The target is a Clostridium protein annotated as type IV pilus assembly PilZ, possibly just one domain of it. Its binding site combines strands with neighboring loops.

Target sequence: MDTREEIELINKRKFFRVYLKKPICTETSIVQLNGKSVKTHATSICVNDIGIGGLRFSSKLKLPIGDNIIYEFKLKLLHKRYSFRGSIVWKSEKENDEIAYGVHFQMDNKDIPGYFTVFNDLALIIKRRSQHHGCSFCDFKTCPNIPL

Starting minibinder: GYEEVVRIVSRRSGKSESEVRREFRELVKKVGNEYEEAVNSDDPEKRKKAIELVVAYLVMVLQ

Structure prediction before any mutation:
């Protein structure tokens, strides 16, 4: 595989997305402002899809948008804890004061094959309609971002 | 300006204005005076953008 083919494969993997019928409850915090490290409390959000290129989540919180604001997203997938960094690149208001946010990940190309394996395994479990194992799906009774 | 930020953050977070002022001081310690100066900027666009960012950041801090 030459370098151009290798780059094209990596780009294909960046568009792969796992769509979640039941959202995954995820903790997010701001970790960088204008290149400077900061530390906020973590808050809960509902992830609706995730892949190498980013994720989409819902929240009632009004969160800042911009490539100068880096979020950390911590979630549990298949019995392991993962942390992703990225910026919010769009938002869309929904019903009941909910806001959908789109996130673009900062991910090194060297890490892509490993994360692609994780997301592919997650997609297979969802396709088989199996009870997922070790994922932190939102509990509609305790999640602050899902009305009862 | 600064007072507008404190009022909005207090309203959205449910925390007292005193607690908000404390958290704003912590932000200044971490990143310097640039955000404090920006929320008080004479440039309306710079001021608006700074207020939006600082408000959202402080609400997240106070969650």
């Amino acid at each position: 595989m030459d370098t151009r083919e290798e780059i094209e494969l990596i780009n294909k993997r960046k568009f792969f997305r796992v769509y979640l019928k039941k959202p995954i409850c995820t903790e997010t915090s701001i970790v960088q402002l204008n290149g400077k490290s900061v530390k906020t409390h973590a808050t809960s959000i509902c992830v609706n899809d995730i892949g190498i290129g980013g994720l989409r989540f819902s929240s009632k919180l009004k969160l800042p948008i911009g490539d100068n604001i880096i979020y950390e997203f911590k979630l549990k997938l298949l019995h392991k804890r993962y942390s992703f960094r990225g910026s919010i690149v769009w938002k869309s208001e929904k019903e009941n004061d909910e806001i959908a946010y789109g996130v673009h990940f900062q991910m090194d190309n060297k890490d892509i094959p490993g994360y692609f394996t994780v997301f592919n395994d997650l997609a297979l479990i969802i396709k088989r309609r199996s009870q997922h194992h070790g994922c932190s799906f939102c509990d509609f009774k305790t999640c602050p971002n899902i009305p009862l | 300006g600064y007072e507008e930020v404190v009022r909005i953050v207090s309203r959205r977070s449910g925390k007292s204005e005193s607690e908000v002022r404390r958290e704003f001081r912590e932000l200044v310690k971490k990143v310097g005076n640039e955000y404090e100066e920006a929320v008080n900027s004479d440039d309306p666009e710079k001021r608006k953008k700074a207020i939006e960012l600082v408000v959202a950041y402080l609400v997240m801090v106070l969650q």

All structures and binding outcomes here are computed, not measured. Each variant changes the best design so far and is compared with it.

## Variant 1

Q: Binder Val31 packs against target Lys36, which binder Glu34 grazes. Briefly: V31L with E34Q, and binding?

A: Predicted binding is impaired, and both changes are dropped. No reliable pose emerges to explain why.

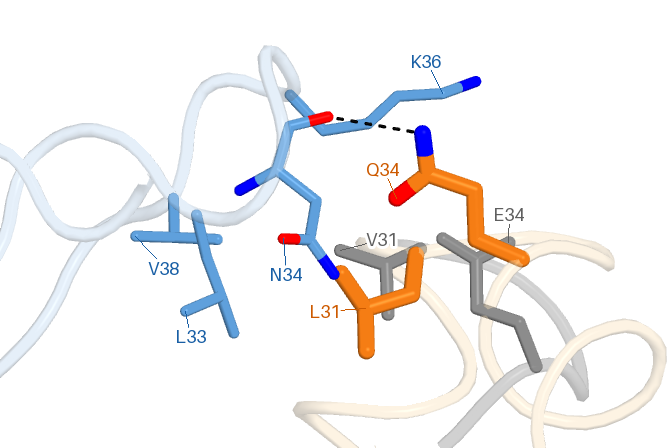
V31L and E34Q near target Leu33, Asn34, Lys36 and Val38, with old side chains gray, new ones orange and target residues blue. In every panel, a dashed line is a polar contact in that particular model; the description keeps to bonds found in a majority of the models.

## Variant 2

Q: Binder Tyr35 rests on target Leu33 and Asn34, hydrogen-bonding to the latter. Does Y35F disrupt association?

A: No, modelled association is promoted, and Y35F is kept. Phenylalanine retains both packing contacts without the hydrogen bond, suggesting that the ring is what matters.

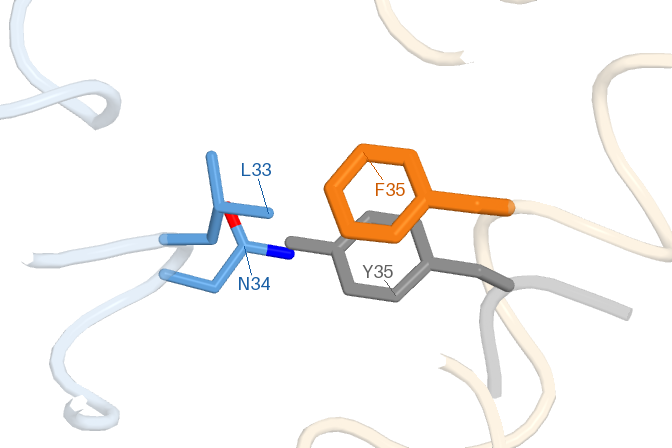
Y35F beside target Leu33 and Asn34.

## Variant 3

Q: Binder Tyr57 lies against target Ile30, Leu33, Val38 and Thr40. Is Y57R bad news for binding?

A: Yes, very bad news in the prediction, so tyrosine stays. The binder cannot be placed confidently; this largely nonpolar patch probably suits a ring better than a charge.

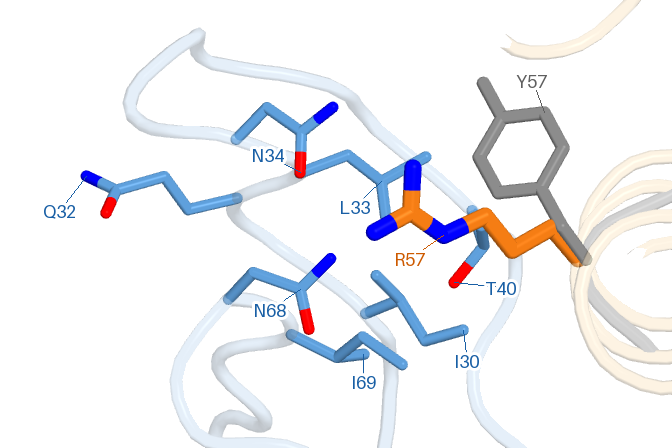
Y57R overlaid on the earlier pose, near target Ile30, Leu33 and Thr40.

## Variant 4

Q: Binder Val31 touches target Lys36, while binder Asn40 has no lasting contact. Do V31F and N40K undermine the design?

A: No, predicted binding keeps pace, but neither is adopted. The ring reaches target Leu33, Asn34, Lys36 and Val38, and binder Lys40 finds no steady partner. Extra contacts need not bring a gain.

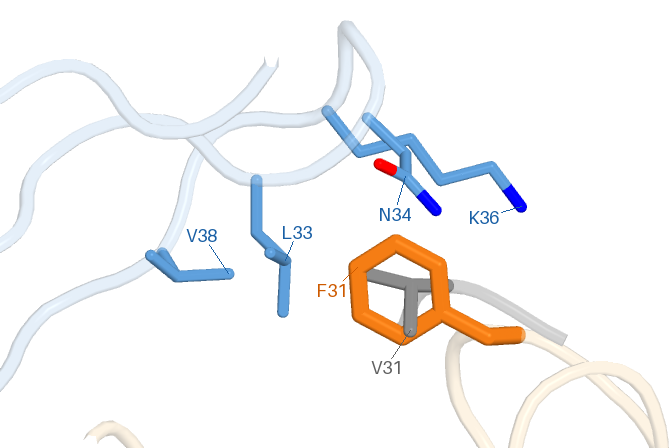
V31F among target Leu33, Asn34, Lys36 and Val38.

## Variant 5

Q: Does binding survive V31Q, which replaces the binder valine resting on target Lys36?

A: No, it is predicted to weaken sharply, and the change is discarded. With no trustworthy pose, the cause is unclear.

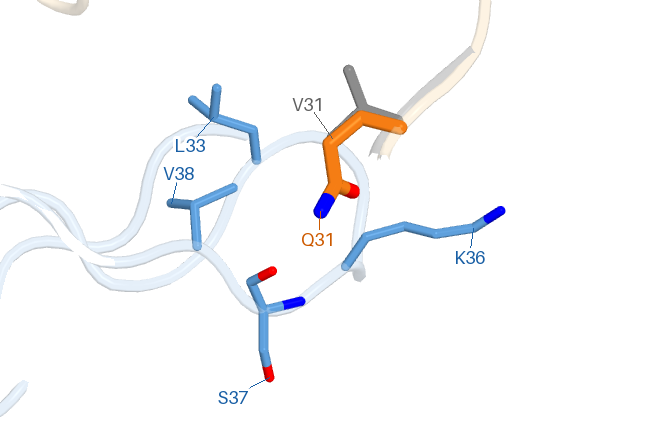
V31Q overlaid on the earlier pose, near target Lys36 and Val38.

## Variant 6

Q: Binder Val31 meets target Lys36, and binder Ala50 has no regular partner. Briefly: V31Y with A50Q, and binding?

A: Predicted binding improves greatly, and both are kept. The pose shifts. Binder Tyr31 packs on target Val38 and hydrogen-bonds to the Lys39 backbone, while its own backbone bonds to Lys36. Binder Gln50 hydrogen-bonds to target Asn34, and binder Glu34 gains a salt bridge to Lys36. These polar links plausibly anchor the loop, though neither change can claim sole credit.

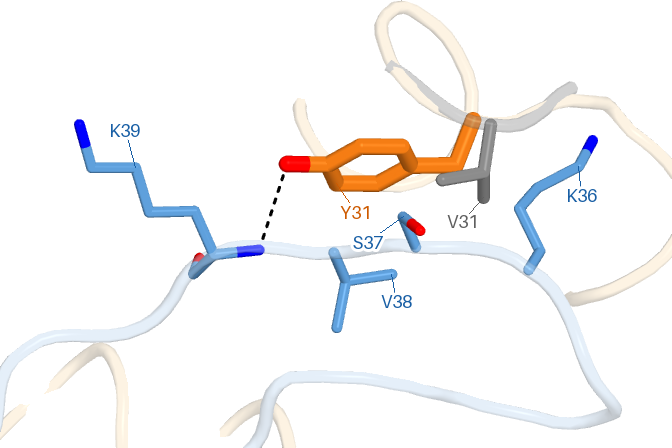
V31Y near target Lys36, Val38 and Lys39, with the old binder overlaid on the new pose.

## Variant 7

Q: Binder Gln50 bonds to target Asn34, and binder Leu53 packs against target Leu33, Asn68 and Ile69. Do Q50M and L53K disrupt association?

A: Yes, modelled association suffers, and both are dropped. Methionine only brushes Asn34. Lysine hydrogen-bonds to Asn34 and Asn68 but leaves Leu33 and Ile69. Either the lost glutamine bond or the lost nonpolar packing could be responsible.

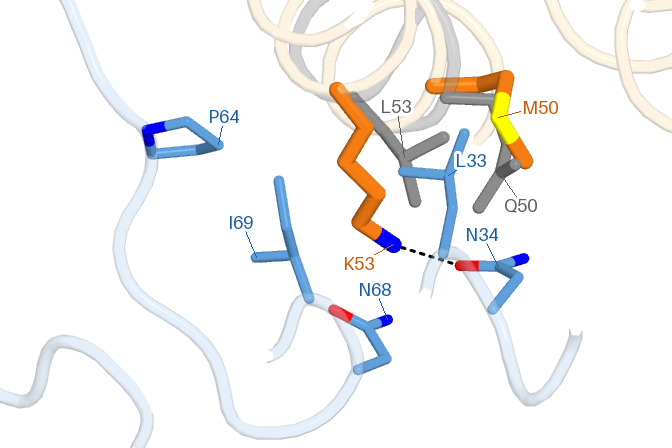
L53K and Q50M near target Leu33, Asn34, Asn68 and Ile69.

## Variant 8

Q: Binder Glu34 pairs with target Lys36, and binder Leu53 contacts target Leu33, Asn68 and Ile69. Are E34Q and L53M bad news?

A: Neither good nor bad for predicted binding, so neither is kept. The salt bridge goes, while methionine preserves leucine's contacts and adds target Asn34. A loss and a gain may cancel.

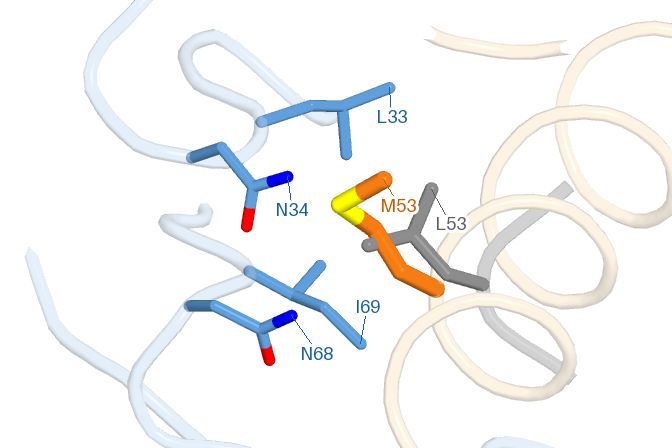
L53M among target Leu33, Asn34, Asn68 and Ile69.

## Variant 9

Q: Binder Glu34 bridges to target Lys36, and binder Ala56 sits against target Pro64. Do E34K and A56L undermine the design?

A: Yes, severely in the prediction, and both are rejected. No dependable pose remains. Lysine may repel Lys36, leucine may crowd Pro64, or both.

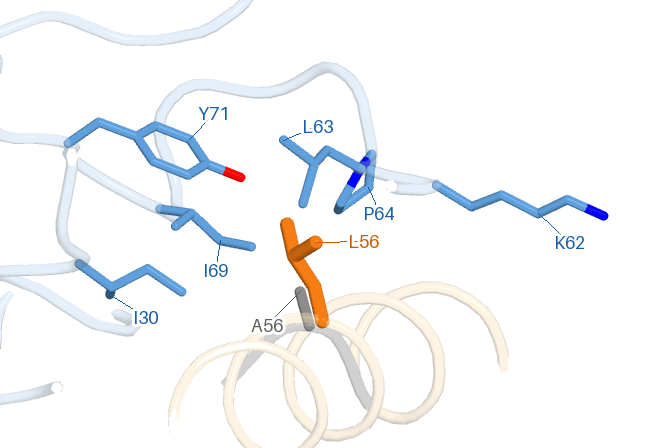
A56L overlaid on the earlier pose, near target Leu63, Pro64 and Ile69.

## Variant 10

Q: Binder Arg12 touches the like-charged target Lys62, and binder Gln50 bonds to target Asn34. Does binding survive R12E and Q50M intact?

A: No, it is expected to weaken, so neither stays. Despite its opposite charge, glutamate hardly reaches Lys62. Methionine packs on Asn34 without a hydrogen bond. Both Q50M variants fare worse, hinting that this bond matters, though neither isolates it.

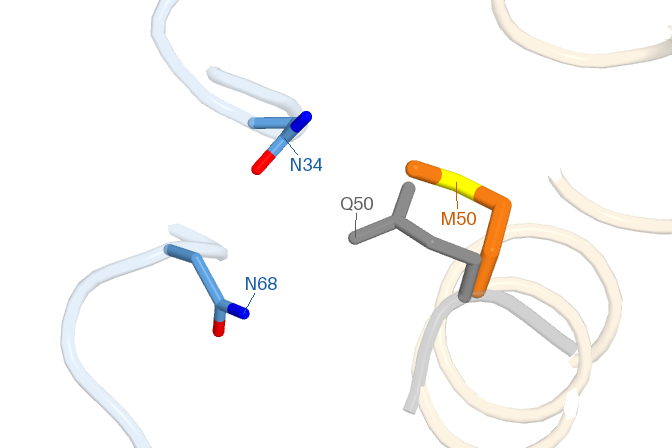
Q50M beside target Asn34 and Asn68.

## Variant 11

Q: Binder Tyr31 engages target Lys36, Val38 and Lys39; binder Leu53 meets target Leu33, Asn68 and Ile69. Briefly: Y31D with L53M, and binding?

A: There is little predicted effect, and neither is adopted. Aspartate only packs against Lys36, while methionine again adds target Asn34. Tyrosine is apparently replaceable, at least alongside L53M.

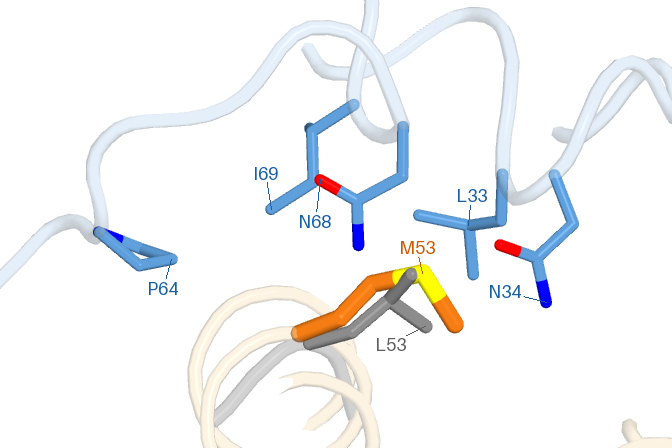
L53M near target Leu33, Asn34, Pro64 and Ile69.

## Variant 12

Q: Binder Tyr31 holds the target's Lys36 to Lys39 loop, and binder Ala56 touches target Pro64. Do Y31P and A56P disrupt association?

A: Yes, modelled association is badly disrupted, and both are discarded. The pose is uncertain. Both positions are helical, and proline, lacking a backbone amide hydrogen, probably distorts them.

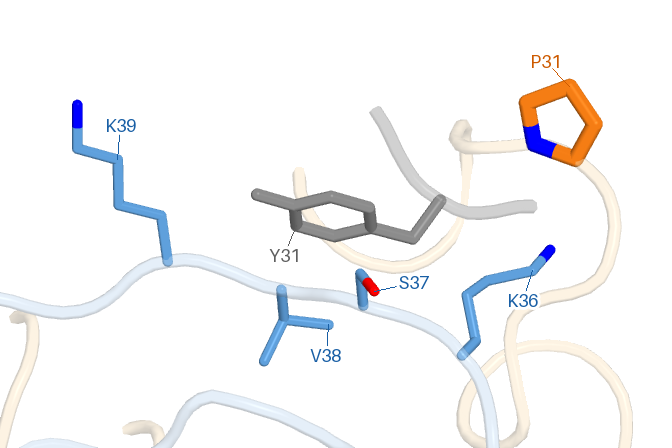
Y31P overlaid on the earlier pose, near target Lys36, Val38 and Lys39.

## Variant 13

Q: Binder Val61 rests on target Thr40. Is V61Q bad news for binding?

A: It is neither good nor bad in the prediction, and valine stays. Glutamine packs on target His41 and hydrogen-bonds to its side chain and backbone, perhaps merely making up for leaving Thr40.

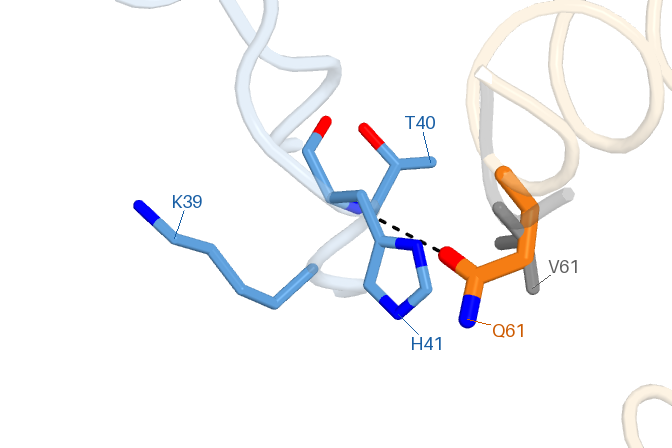
V61Q beside target Lys39, Thr40 and His41.

## Variant 14

Q: Binder Gly14 sits in a loop without steady target contact. Does G14T undermine the design?

A: No, computed binding keeps pace, and glycine remains. Threonine finds no lasting partner either, which likely explains the indifference.

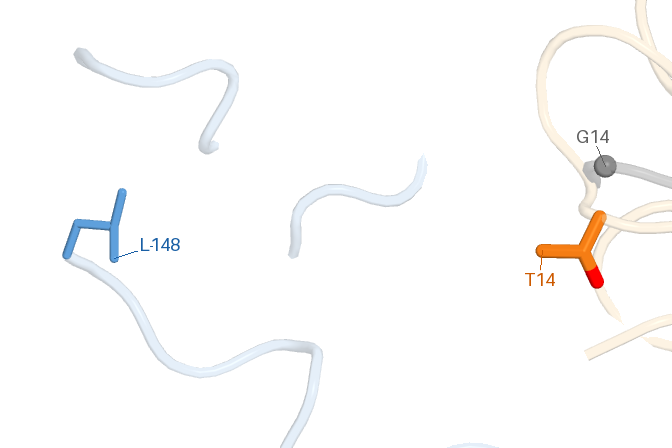
G14T shown with target Leu148.

## Variant 15

Q: Binder Leu53 covers target Leu33, Asn68 and Ile69, and binder Val61 touches target Thr40. Does binding survive L53E and V61G?

A: No, predicted binding falls steeply, and both are dropped. No convincing pose is found. Glutamate may put a charge against nonpolar residues, while glycine removes packing and may loosen the helix.

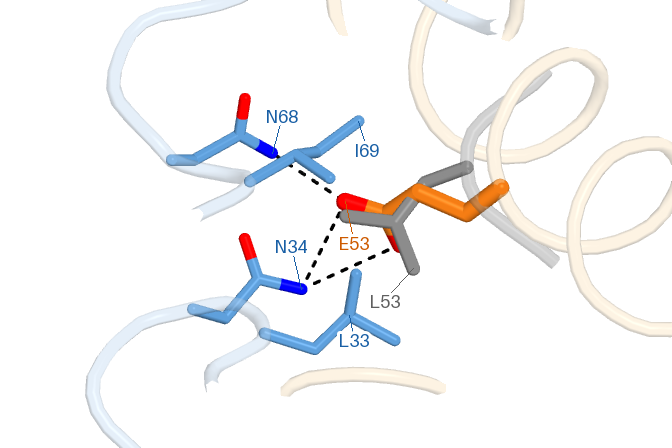
L53E near target Leu33, Asn34, Asn68 and Ile69.

## Variant 16

Q: Binder Leu53 lies on target Leu33, Asn68 and Ile69, and binder Val61 on target Thr40. Briefly: L53M with V61Q, and binding?

A: Predicted binding improves, and both are kept. Methionine adds target Asn34, glutamine bonds to target His41, and binder Lys49 gains a salt bridge to target Asp67. V61Q alone was neutral, so the gain seems to need methionine, which is never tested by itself.

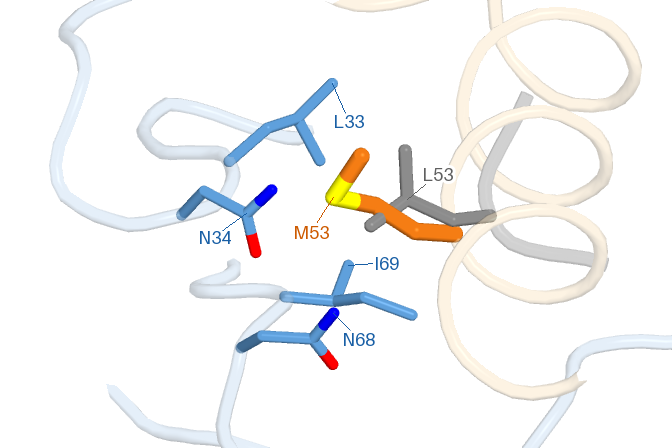
L53M against target Leu33, Asn34, Asn68 and Ile69.

## Variant 17

Q: Binder Glu34 and Lys49 form salt bridges with target Lys36 and Asp67, respectively. Do E34F and K49Y disrupt association?

A: Yes, modelled association drops sharply, and neither is kept. Phenylalanine still packs on Lys36 and tyrosine hydrogen-bonds to Asp67, but both salt bridges vanish, as do hydrogen bonds from binder Tyr31 and Gln61. Losing both charge pairs is a plausible cause.

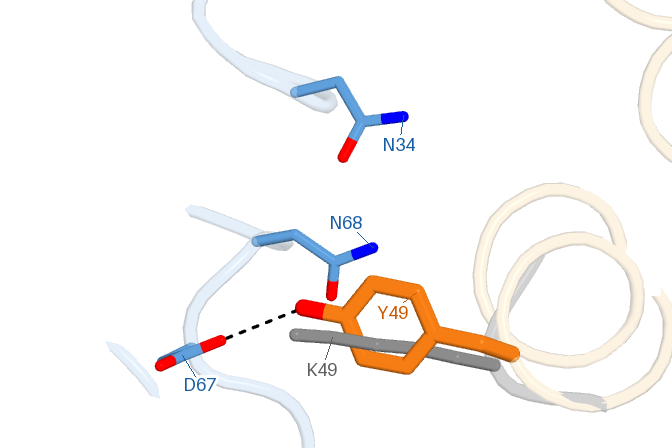
K49Y near target Asn34, Asp67 and Asn68.

## What the target wants

The best design overall is variant 16, carrying V31Y, Y35F, A50Q, L53M and V61Q. Its modelled interface is confident, and its predicted binding far exceeds that of the start.

Final sequence: GYEEVVRIVSRRSGKSESEVRREFRELVKKYGNEFEEAVNSDDPEKRKKQIEMVVAYLVMQLQ

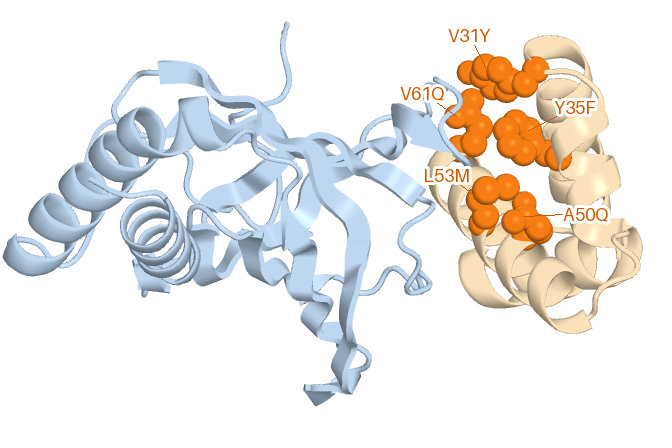
The final complex, with the target pale blue, the binder pale orange and changed side chains as orange spheres.

The predictions favor a nonpolar core built mainly on the binder's fourth helix. Binder Met53 and Tyr57, joined by Phe35, cover target Leu33, with Met53 also reaching Ile69. Small Ala56 fits against target Pro64, and the untested Met60 packs on target Thr28 to Ile30.

Around that core, they favor matched polar partners: binder Gln50 for target Asn34, Gln61 for His41, Glu34 for Lys36 and Lys49 for Asp67. Binder Tyr31 suits the target's Lys36 to Lys39 loop, although aspartate is tolerated alongside Met53.

They disfavor arginine at binder position 57 and glutamine at 31. On the evidence of paired changes, they also argue against charge at 53, methionine at 50, bulk at 56, helix-breaking residues, and giving up both salt bridges at once.